The target is the bacterial crossover junction endodeoxyribonuclease RuvC.

Target sequence: MIVAGIDPGLQNTGLAIVKKMDQSVELVQYHLVKNKQSDSFDARLKTIYDQIFDFFRSFRPDVVALEEVFYAKNAQVALKMGHARGVAILAAANSGIPVVEYSPREIKLSVTGNGNASKYQVQQMILKILGITEIPETFDITDAMAAAYCHSQRAKT

Starting nanobody, numbered sequentially rather than by an antibody scheme: QVQLVESGGGLAQAGGSLRLSCAASGRSFIFFSMAWFRQPPGKEREFVAAGLSPGGKKYYADSVKGRFTISRDNAKNTVYLQMNSLKPEDTAVYYCAATLKYSARSPSDFEYWGQGTQVTVSS

The two are predicted to dock like this:
């Protein structure tokens, strides 16, 4: 089973692919979609969509895992996340790939055994689980890996 | 699918320079690790340089380190090999290769290959 994880963001969107084996999970690939603040809003959304769509064409995941948007206190942050998330879901739909969602607590629990783990604890654990020695540039990448891993552990094999 | 086309080969004198280009077709270029291999006359294909994706980490064979530089332009879907201080031993057919595998430097790790471009270095 090939699982994609996405951590949507207008500035940075994390992408990851893991492959579930009988008794292991392997990293297939990850990618960071980076936008410049100088780019227009529509150009940034197009870049996110185009790179996610190309990522799905390249790796052909069976499912996409996303973190649930539960609550945000800042309306502008919630709106920007919603735009990037909507674009990611649209790319999955156009690729014929189903989307599943997990709460932050579910993801943290699957990776660390602790539903209240910090982002740093999640990052350190997912890197160990996947056998990655180079620390990725941003938490967006490891958050995407964690979402994909969560589904790989919860999905019926 | 990706299609790879090398260019920029030819005849050079020892101490000279050449720049190889590899144009990739396809929208997936940014996800590929790209590499250059070469096949000297009568020898097996050998690793020259790689630019890995993600992260952009670069690796070079000891025989070319400090003389050759791999680079890429994602906007142009092109990978380059800048070859400086050329030696007659650099004479070979140079191949561009691509893979979606996370970490790769062996010929068996690469799924896509160009047709090759001849580089000949005279003394």
């Amino acid at each position: 089973m090939i699982v994609a994880g996405i951590d949507p963001g207008l500035q940075n969107t994390g992408l990851a692919i893991v492959k579930k084996m009988d008794q292991s999970v392997e990293l297939v690939q990850y990618h960071l979609v980076k936008n410049k603040q100088s780019d227009s809003f529509d150009a940034r959304l197009k870049t996110i969509y185009d790179q996610i769509f190309d990522f799905f064409r390249s790796f052909r995941p069976d499912v996409v895992a996303l973190e649930e948007v539960f609550y945000a206190k800042n309306a502008q942050v919630a709106l920007k996340m919603g735009h990037a998330r909507g674009v990611a879901i649209l790319a999955a739909a156009n690729s014929g790939i189903p989307v599943v969602e997990y709460s932050p607590r579910e993801i943290k629990l699957s990776v660390t055994g602790n539903g209240n783990a910090s982002k740093y604890q999640v990052q350190q654990m997912i890197l160990k689980i996947l056998g990655i020695t180079e620390i990725p540039e941003t938490f967006d990448i490891t958050d995407a890996m964690a979402a994909a891993y969560c589904h790989s552990q919860r999905a019926k094999t | 699918q990706v299609q790879l086309v090398e260019s920029g080969g030819g005849l050079a004198q020892a101490g000279g320079s050449l720049r190889l280009s590899c144009a990739a077709s396809g929208r997936s270029f940014i996800f590929f690790s790209m590499a250059w291999f070469r096949q000297p006359p009568g020898k097996e294909r050998e690793f020259v340089a790689a630019g890995l994706s993600p992260g952009g980490k670069k690796y070079y064979a000891d025989s070319v380190k400090g003389r050759f530089t791999i680079s890429r332009d994602n906007a142009k879907n092109t990978v380059y090999l800048q070859m400086n201080s050329l030696k007659p031993e650099d004479t070979a057919v140079y191949y561009c290769a691509a893979t979606l595998k996370y970490s790769a430097r062996s010929p068996s790790d690469f799924e896509y290959w160009g047709q090759g471009t001849q580089v000949t270095v005279s003394s």

However plausible they look, the structures and binding effects here are computed predictions, not measurements.

## Variant 1

Q: Are R27Q and L100R together deleterious to binding?

A: Yes, they are predicted to be deleterious, so the starting design remains the current lead. Its R27, in CDR1, sits near the like-charged target R57, while L100, in CDR3, rests against target S58 and F59. The variant cannot be placed reliably on the target. A charge beside the F59 ring may cost more than easing the repulsion gains.

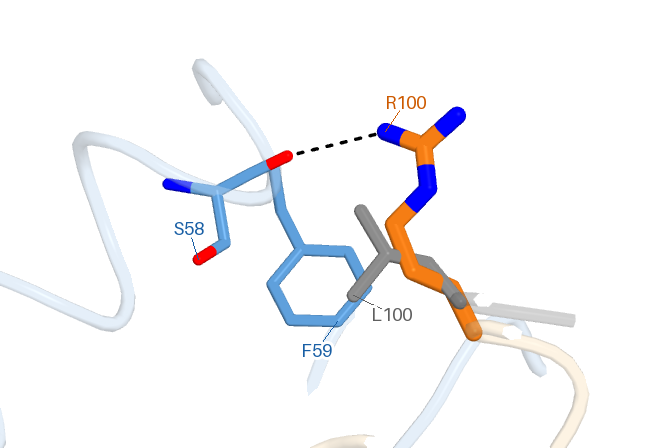
L100R beside target S58 and F59, with the old side chain gray, the new one orange and target residues blue. The close-ups each come from a single predicted structure, whose polar contacts are dashed; a bond that most other predictions lack is treated as absent in the text.

## Variant 2

Q: Would F31M with P54M hurt how this binder sticks?

A: Yes, the pair is predicted to hurt and is dropped. Binder F31, in CDR1, nestles among target H31, D54, F55 and F59, and its backbone hydrogen-bonds to target Q29. P54, in CDR2, lies against target Q29 and Y30. No dependable binding mode emerges, perhaps because flexible methionines replace two shape-defining rings.

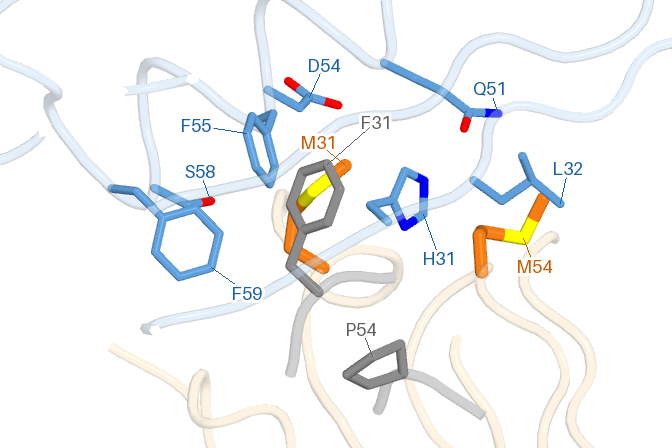
F31M and P54M near target H31, L32, D54, F55 and F59.

## Variant 3

Q: Do R27Y, I30S and F31L leave binding unchanged?

A: No, predicted binding goes down, and the current lead stays. Binder I30 normally touches target H31 and Q51. Shrinking both it and F31 plausibly strips nonpolar surface from CDR1, though the placement is too uncertain to show this or to reveal tyrosine's effect.

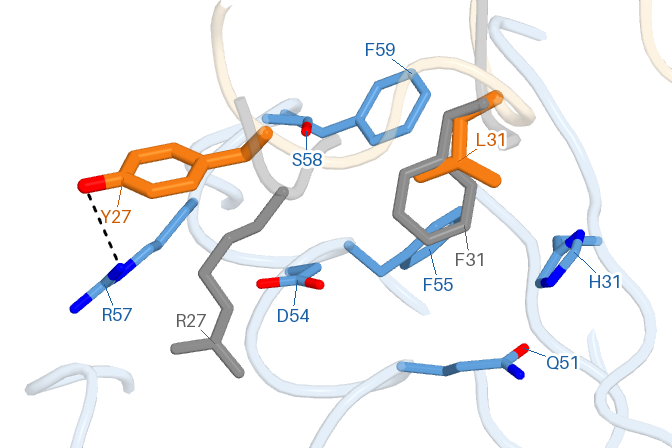
F31L and R27Y with target H31, F55, R57 and F59.

## Variant 4

Q: Could you advise me whether K101T with Y102I weakens or strengthens the grip?

A: Neither; the predicted grip is essentially unchanged, and the edits are not kept. CDR3 position 101 makes no lasting contact either way. Binder Y102 lies against target L27 and Y30, whereas isoleucine meets L27 and V28, and binder S53 loses its backbone hydrogen bond to target Q29. Another hydrophobic side chain apparently can serve along this target strand.

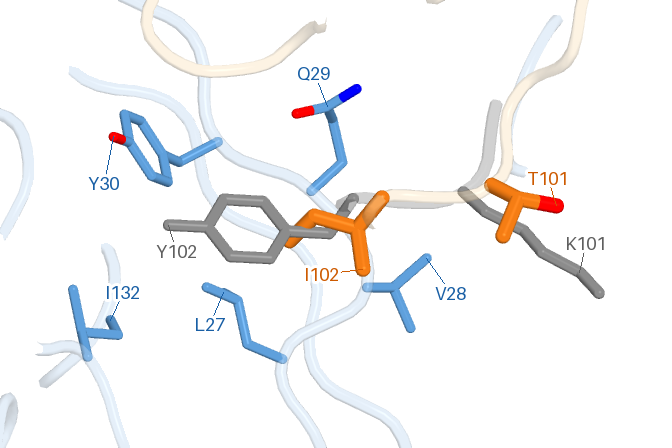
Y102I and K101T by target L27, V28 and Y30.

## Variant 5

Q: Is complex formation favoured or disfavoured by R27F, S28G and L100V?

A: Neither, in the prediction, so the current lead stands. Binder F27 leans on target R57, replacing the charge repulsion. G28 gives up serine's hydrogen bond to target S58 and only grazes it, while V100 keeps target F59 but loses S58. Gains and losses may cancel, or each may be small.

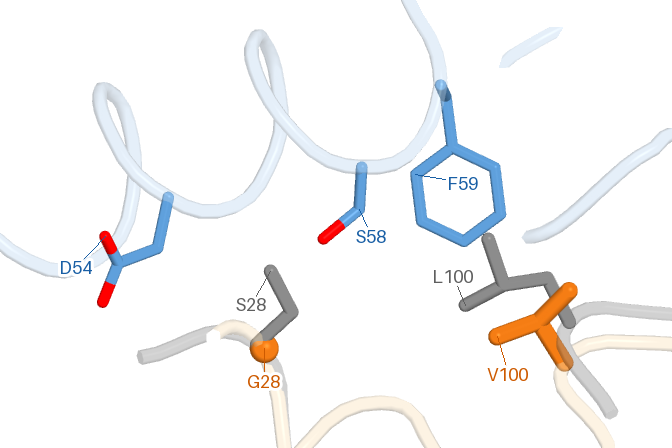
L100V and S28G beside target D54, S58 and F59.

## Variant 6

Q: Should I expect R27Y, S28T and F31A to leave binding intact, or change it?

A: Expect a change for the worse; the edits are discarded. The binder has no trustworthy placement. Threonine retains a hydroxyl at position 28, but alanine removes the whole ring that meets target H31, F55 and F59, making F31A the likeliest cause.

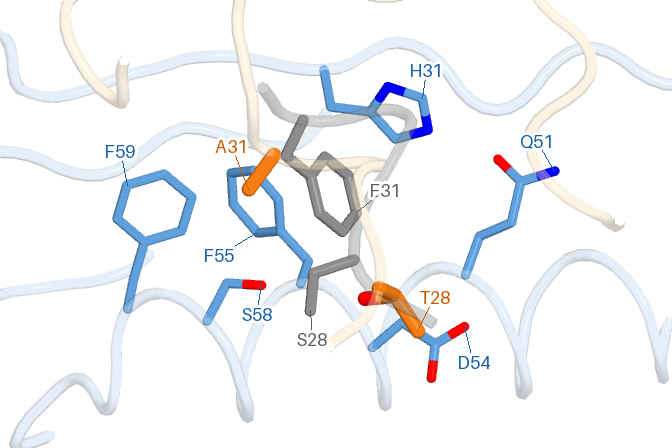
F31A and S28T with target H31, D54, F55, S58 and F59.

## Variant 7

Q: Are R27N and F31L deleterious to binding?

A: Yes, the prediction is deleterious, and neither is kept. Asparagine removes the positive charge near target R57, yet the complex is unresolved. Leucine is hydrophobic but lacks a flat face for the target's aromatic rings, which could explain both setbacks involving F31L.

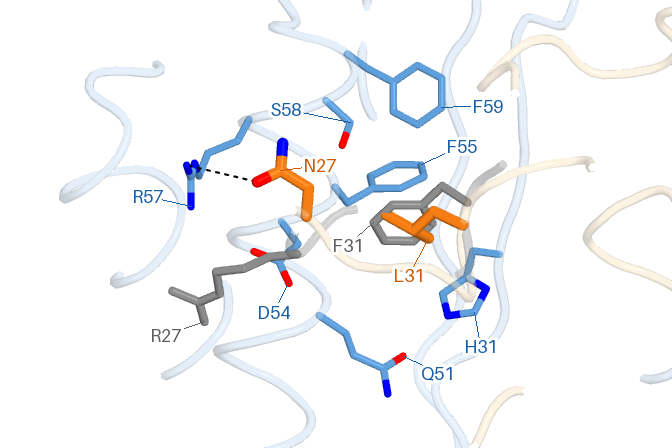
F31L and R27N near target H31, F55, R57 and F59.

## Variant 8

Q: Would S28A, F31W and Y102H hurt how this binder sticks?

A: Yes, they are predicted to hurt, leaving the current lead in place. No reliable arrangement is found. Alanine cannot make serine's bond to target S58, tryptophan may be too bulky for the F31 site, and histidine offers target L27 a more polar partner. Any of these could contribute.

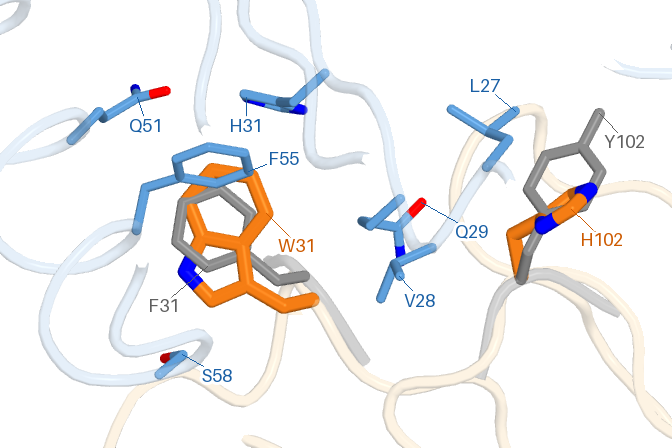
F31W and Y102H with target L27, V28, H31 and F55.

## Variant 9

Q: Do F31Y and L100M leave binding unchanged?

A: No, computed binding falls, and the pair is dropped. Both original residues touch target F59, and after these conservative edits the binder's position is uncertain. Tyrosine's hydroxyl may lack room or a partner, or methionine may fit less well than leucine.

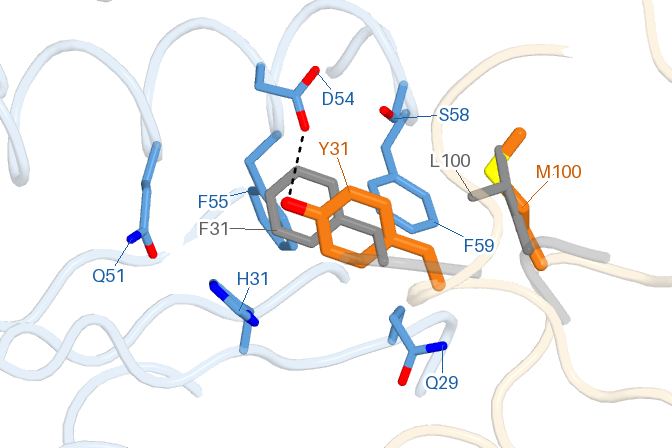
F31Y and L100M around target H31, F55, S58 and F59.

## Variant 10

Q: Do F31Y, L100A and Y102Q weaken or strengthen the grip?

A: They weaken the predicted grip, so the starting design is still the current lead. Again no convincing complex forms. Besides adding a hydroxyl at position 31, the variant reduces the nonpolar surface that CDR3 offers target F59, L27 and Y30, probably compounding the problem.

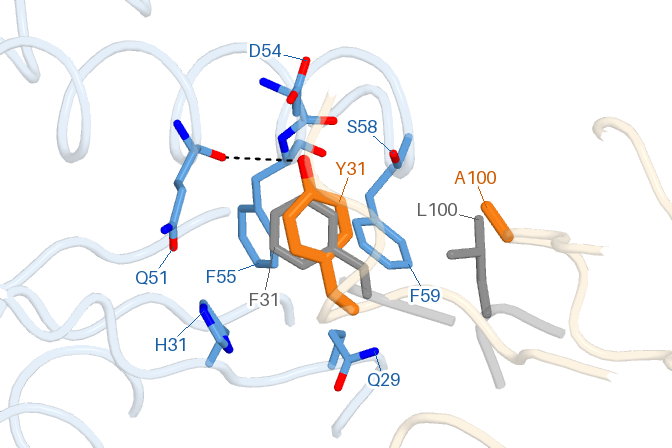
F31Y and L100A by target H31, F55, S58 and F59.

## Variant 11

Q: Is complex formation favoured or disfavoured by P54S, K58T and T99S?

A: Favoured, by prediction, and this variant becomes the current lead. Binder S54 trades proline's contacts with target Q29 and Y30 for a hydrogen bond to the backbone of target L32. Binder positions 58 and 99 have no persistent contact before or after.

Other hydrogen bonds shift too. Binder S53 loses its backbone bond to target Q29 but reaches the target Y30 backbone, L100 gains a backbone bond to Q29, and Y102 pairs backbone to backbone with target V28. The binder seems to settle better along the strand, although no single edit can be credited.

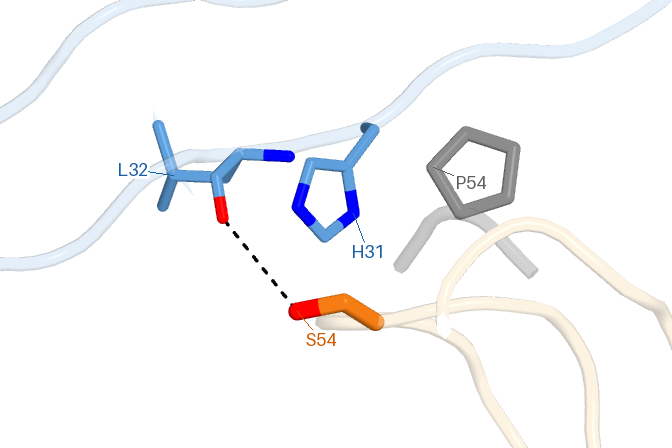
P54S near target H31 and L32, with the old binder laid onto the new pose.

## Variant 12

Q: Should I expect R27S and L100W to leave binding intact, or change it?

A: Expect a large change for the worse; neither is carried forward. Binder L100 now touches target F59 and bonds through its backbone to target Q29. The variant has no credible placement, possibly because tryptophan overcrowds a spot that accepts leucine or valine. Losing R27 may also matter.

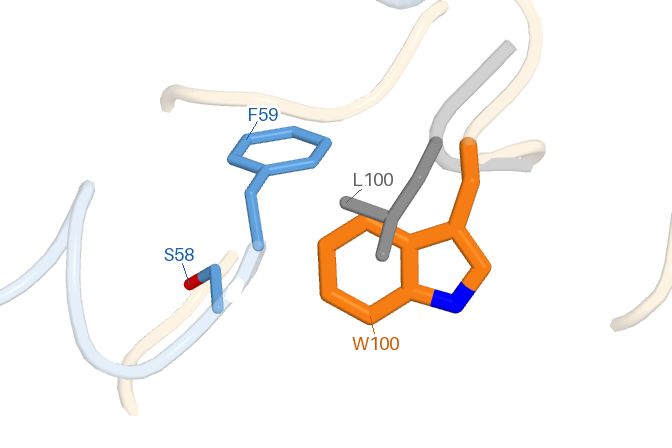
L100W beside target S58 and F59.

## Variant 13

Q: Are S53G and Y102K deleterious to binding?

A: Yes, severely so in the prediction, and the current lead holds. Binder S53 hydrogen-bonds to target Q29 and the Y30 backbone, while Y102 lies against target L27, Q29, Y30 and I132. The variant cannot be positioned with confidence. Lysine probably suits that largely nonpolar patch poorly, and glycine may loosen CDR2.

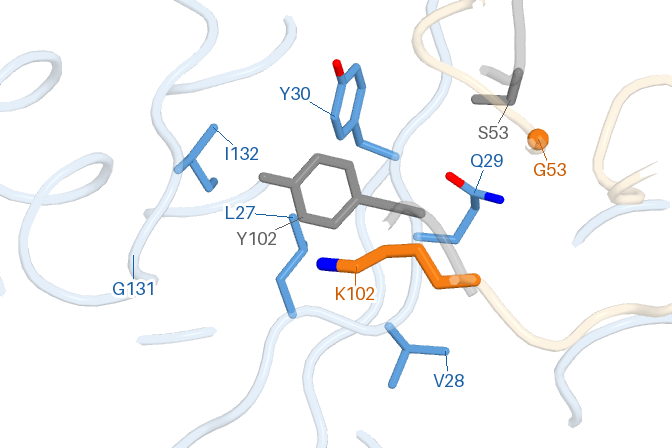
Y102K and S53G with target L27, Q29, Y30 and I132.

## Variant 14

Q: Would S33D, L52T and P107L hurt how this binder sticks?

A: No, they should help a great deal, and all three enter the current lead. Binder D33, in CDR1, hydrogen-bonds to target Q29 as serine did; its carboxylate may be a better acceptor for that amide. Positions 52 and 107 form no stable target contacts in either design.

Binder S54 now rests against target Y30 and bonds to its backbone, while S53 loses that bond and L100 loses its backbone bond to Q29. These exchanges do not clearly explain so large a gain.

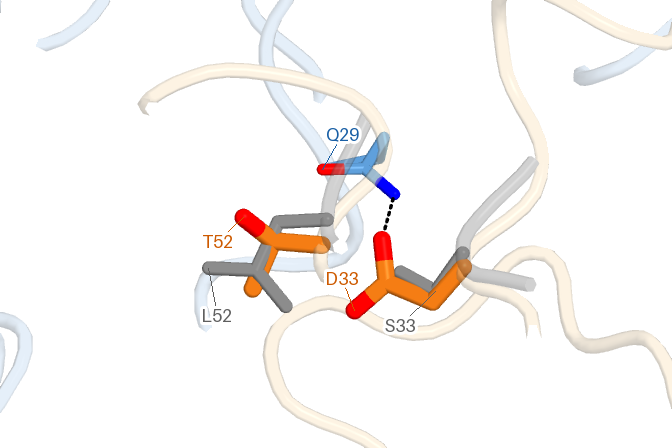
S33D and L52T with target Q29.

## Variant 15

Q: Do S28T and S53A leave binding unchanged?

A: No, predicted binding goes up, making this the current lead. Binder T28 only brushes target D54 and S58, where serine hydrogen-bonded to S58. A53 likewise gives up a hydrogen bond to target Q29 for a light touch. The contacts do not explain the gain, but both bonds appear dispensable.

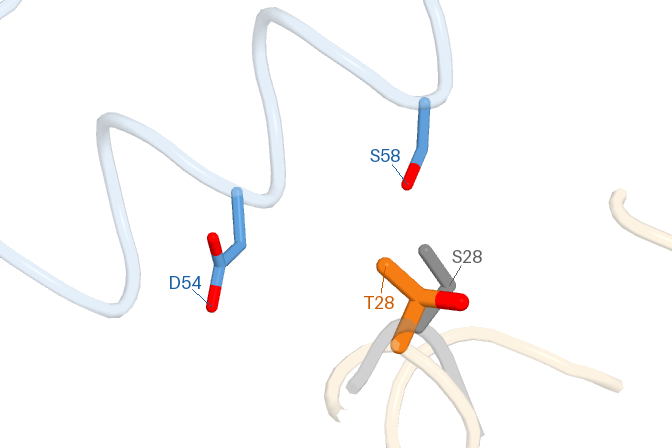
S28T beside target D54 and S58.

## Variant 16

Q: Do F31I and S54L weaken or strengthen the grip?

A: They greatly weaken the predicted grip and are dropped. The binding mode becomes uncertain. Isoleucine removes the ring from the target's aromatic cluster, and leucine cannot reproduce binder S54's side-chain hydrogen bonding to the target backbone. Either loss could be responsible.

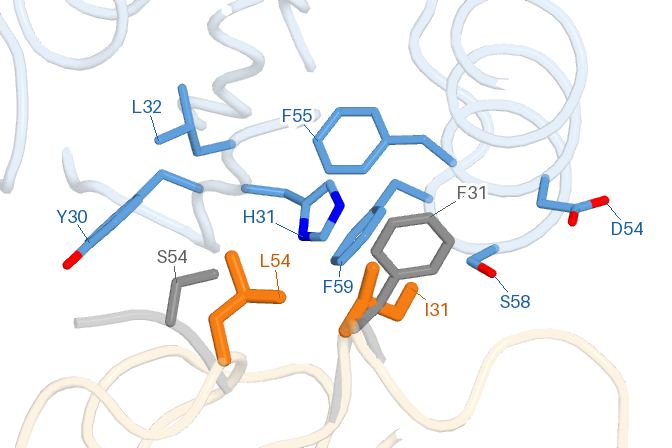
F31I and S54L near target Y30, H31, F55 and F59, with the variant laid onto the earlier design's pose.

## Variant 17

Q: Is complex formation favoured or disfavoured by F32Y and S103G?

A: It is predicted to be favoured, and both edits join the current lead. Neither position, in CDR1 and CDR3 respectively, holds a contact with the target before or after. They adjoin binder F31 and Y102, so an effect on loop shape is possible, but the contacts give no explanation.

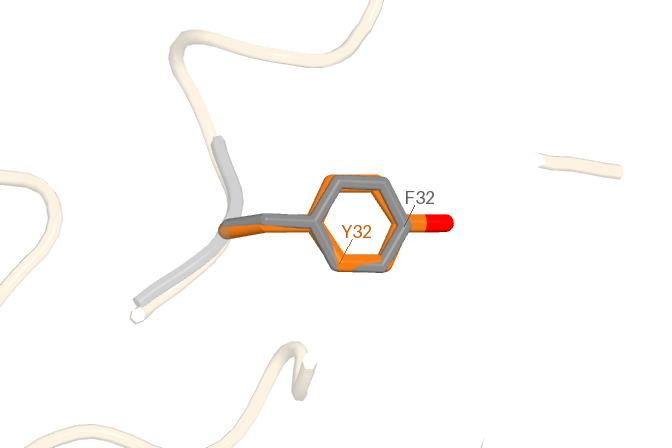
F32Y, with no target residue close enough to be drawn.

## What the predictions favor

The best design overall is variant 17: QVQLVESGGGLAQAGGSLRLSCAASGRTFIFYDMAWFRQPPGKEREFVAAGTASGGKTYYADSVKGRFTISRDNAKNTVYLQMNSLKPEDTAVYYCAASLKYGARSLSDFEYWGQGTQVTVSS

It carries S28T, F32Y, S33D, L52T, S53A, P54S, K58T, T99S, S103G and P107L. Its interface is modelled confidently, and it is predicted to bind far better than the start.

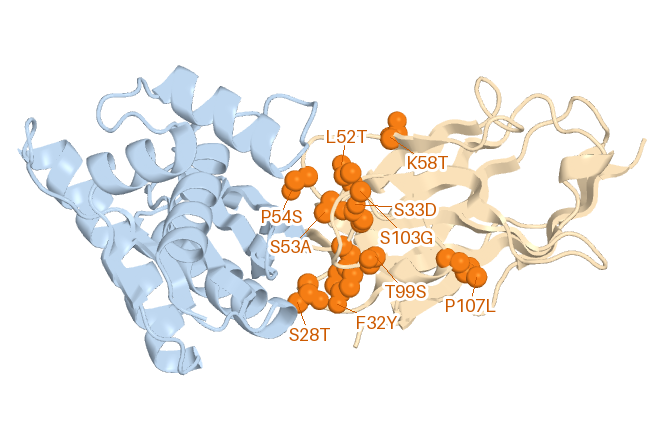
The final complex, with the target pale blue, the binder pale orange and side chains that differ from the start as orange spheres.

The predictions favor a nonpolar core: binder F31 among target H31, D54, F55 and F59, flanked by I30 against target H31 and Q51, and L100 against S58 and F59. Every variant replacing F31 fares worse, though always alongside other edits. Position 100 seems to want a medium, branched hydrophobe.

Along the target strand, they favor hydrogen-bonding partners: the binder F31 backbone and D33 for target Q29, and a small polar S54 for the target Y30 backbone. Binder Y102 covers target L27, Q29 and Y30, pairs with the V28 backbone and hydrogen-bonds to E134, although isoleucine is tolerated in an earlier design.

At the rim, binder R27 ends up in a salt bridge with target D54, T28 rests against that same residue, and K57 hydrogen-bonds to target T133. Side-chain hydrogen bonds from binder positions 28 and 53 look optional.

As far as combined edits can show, the changes to avoid are replacing F31, putting charge or great bulk at 100, charged or strongly polar residues at 102, and larger hydrophobes at 54.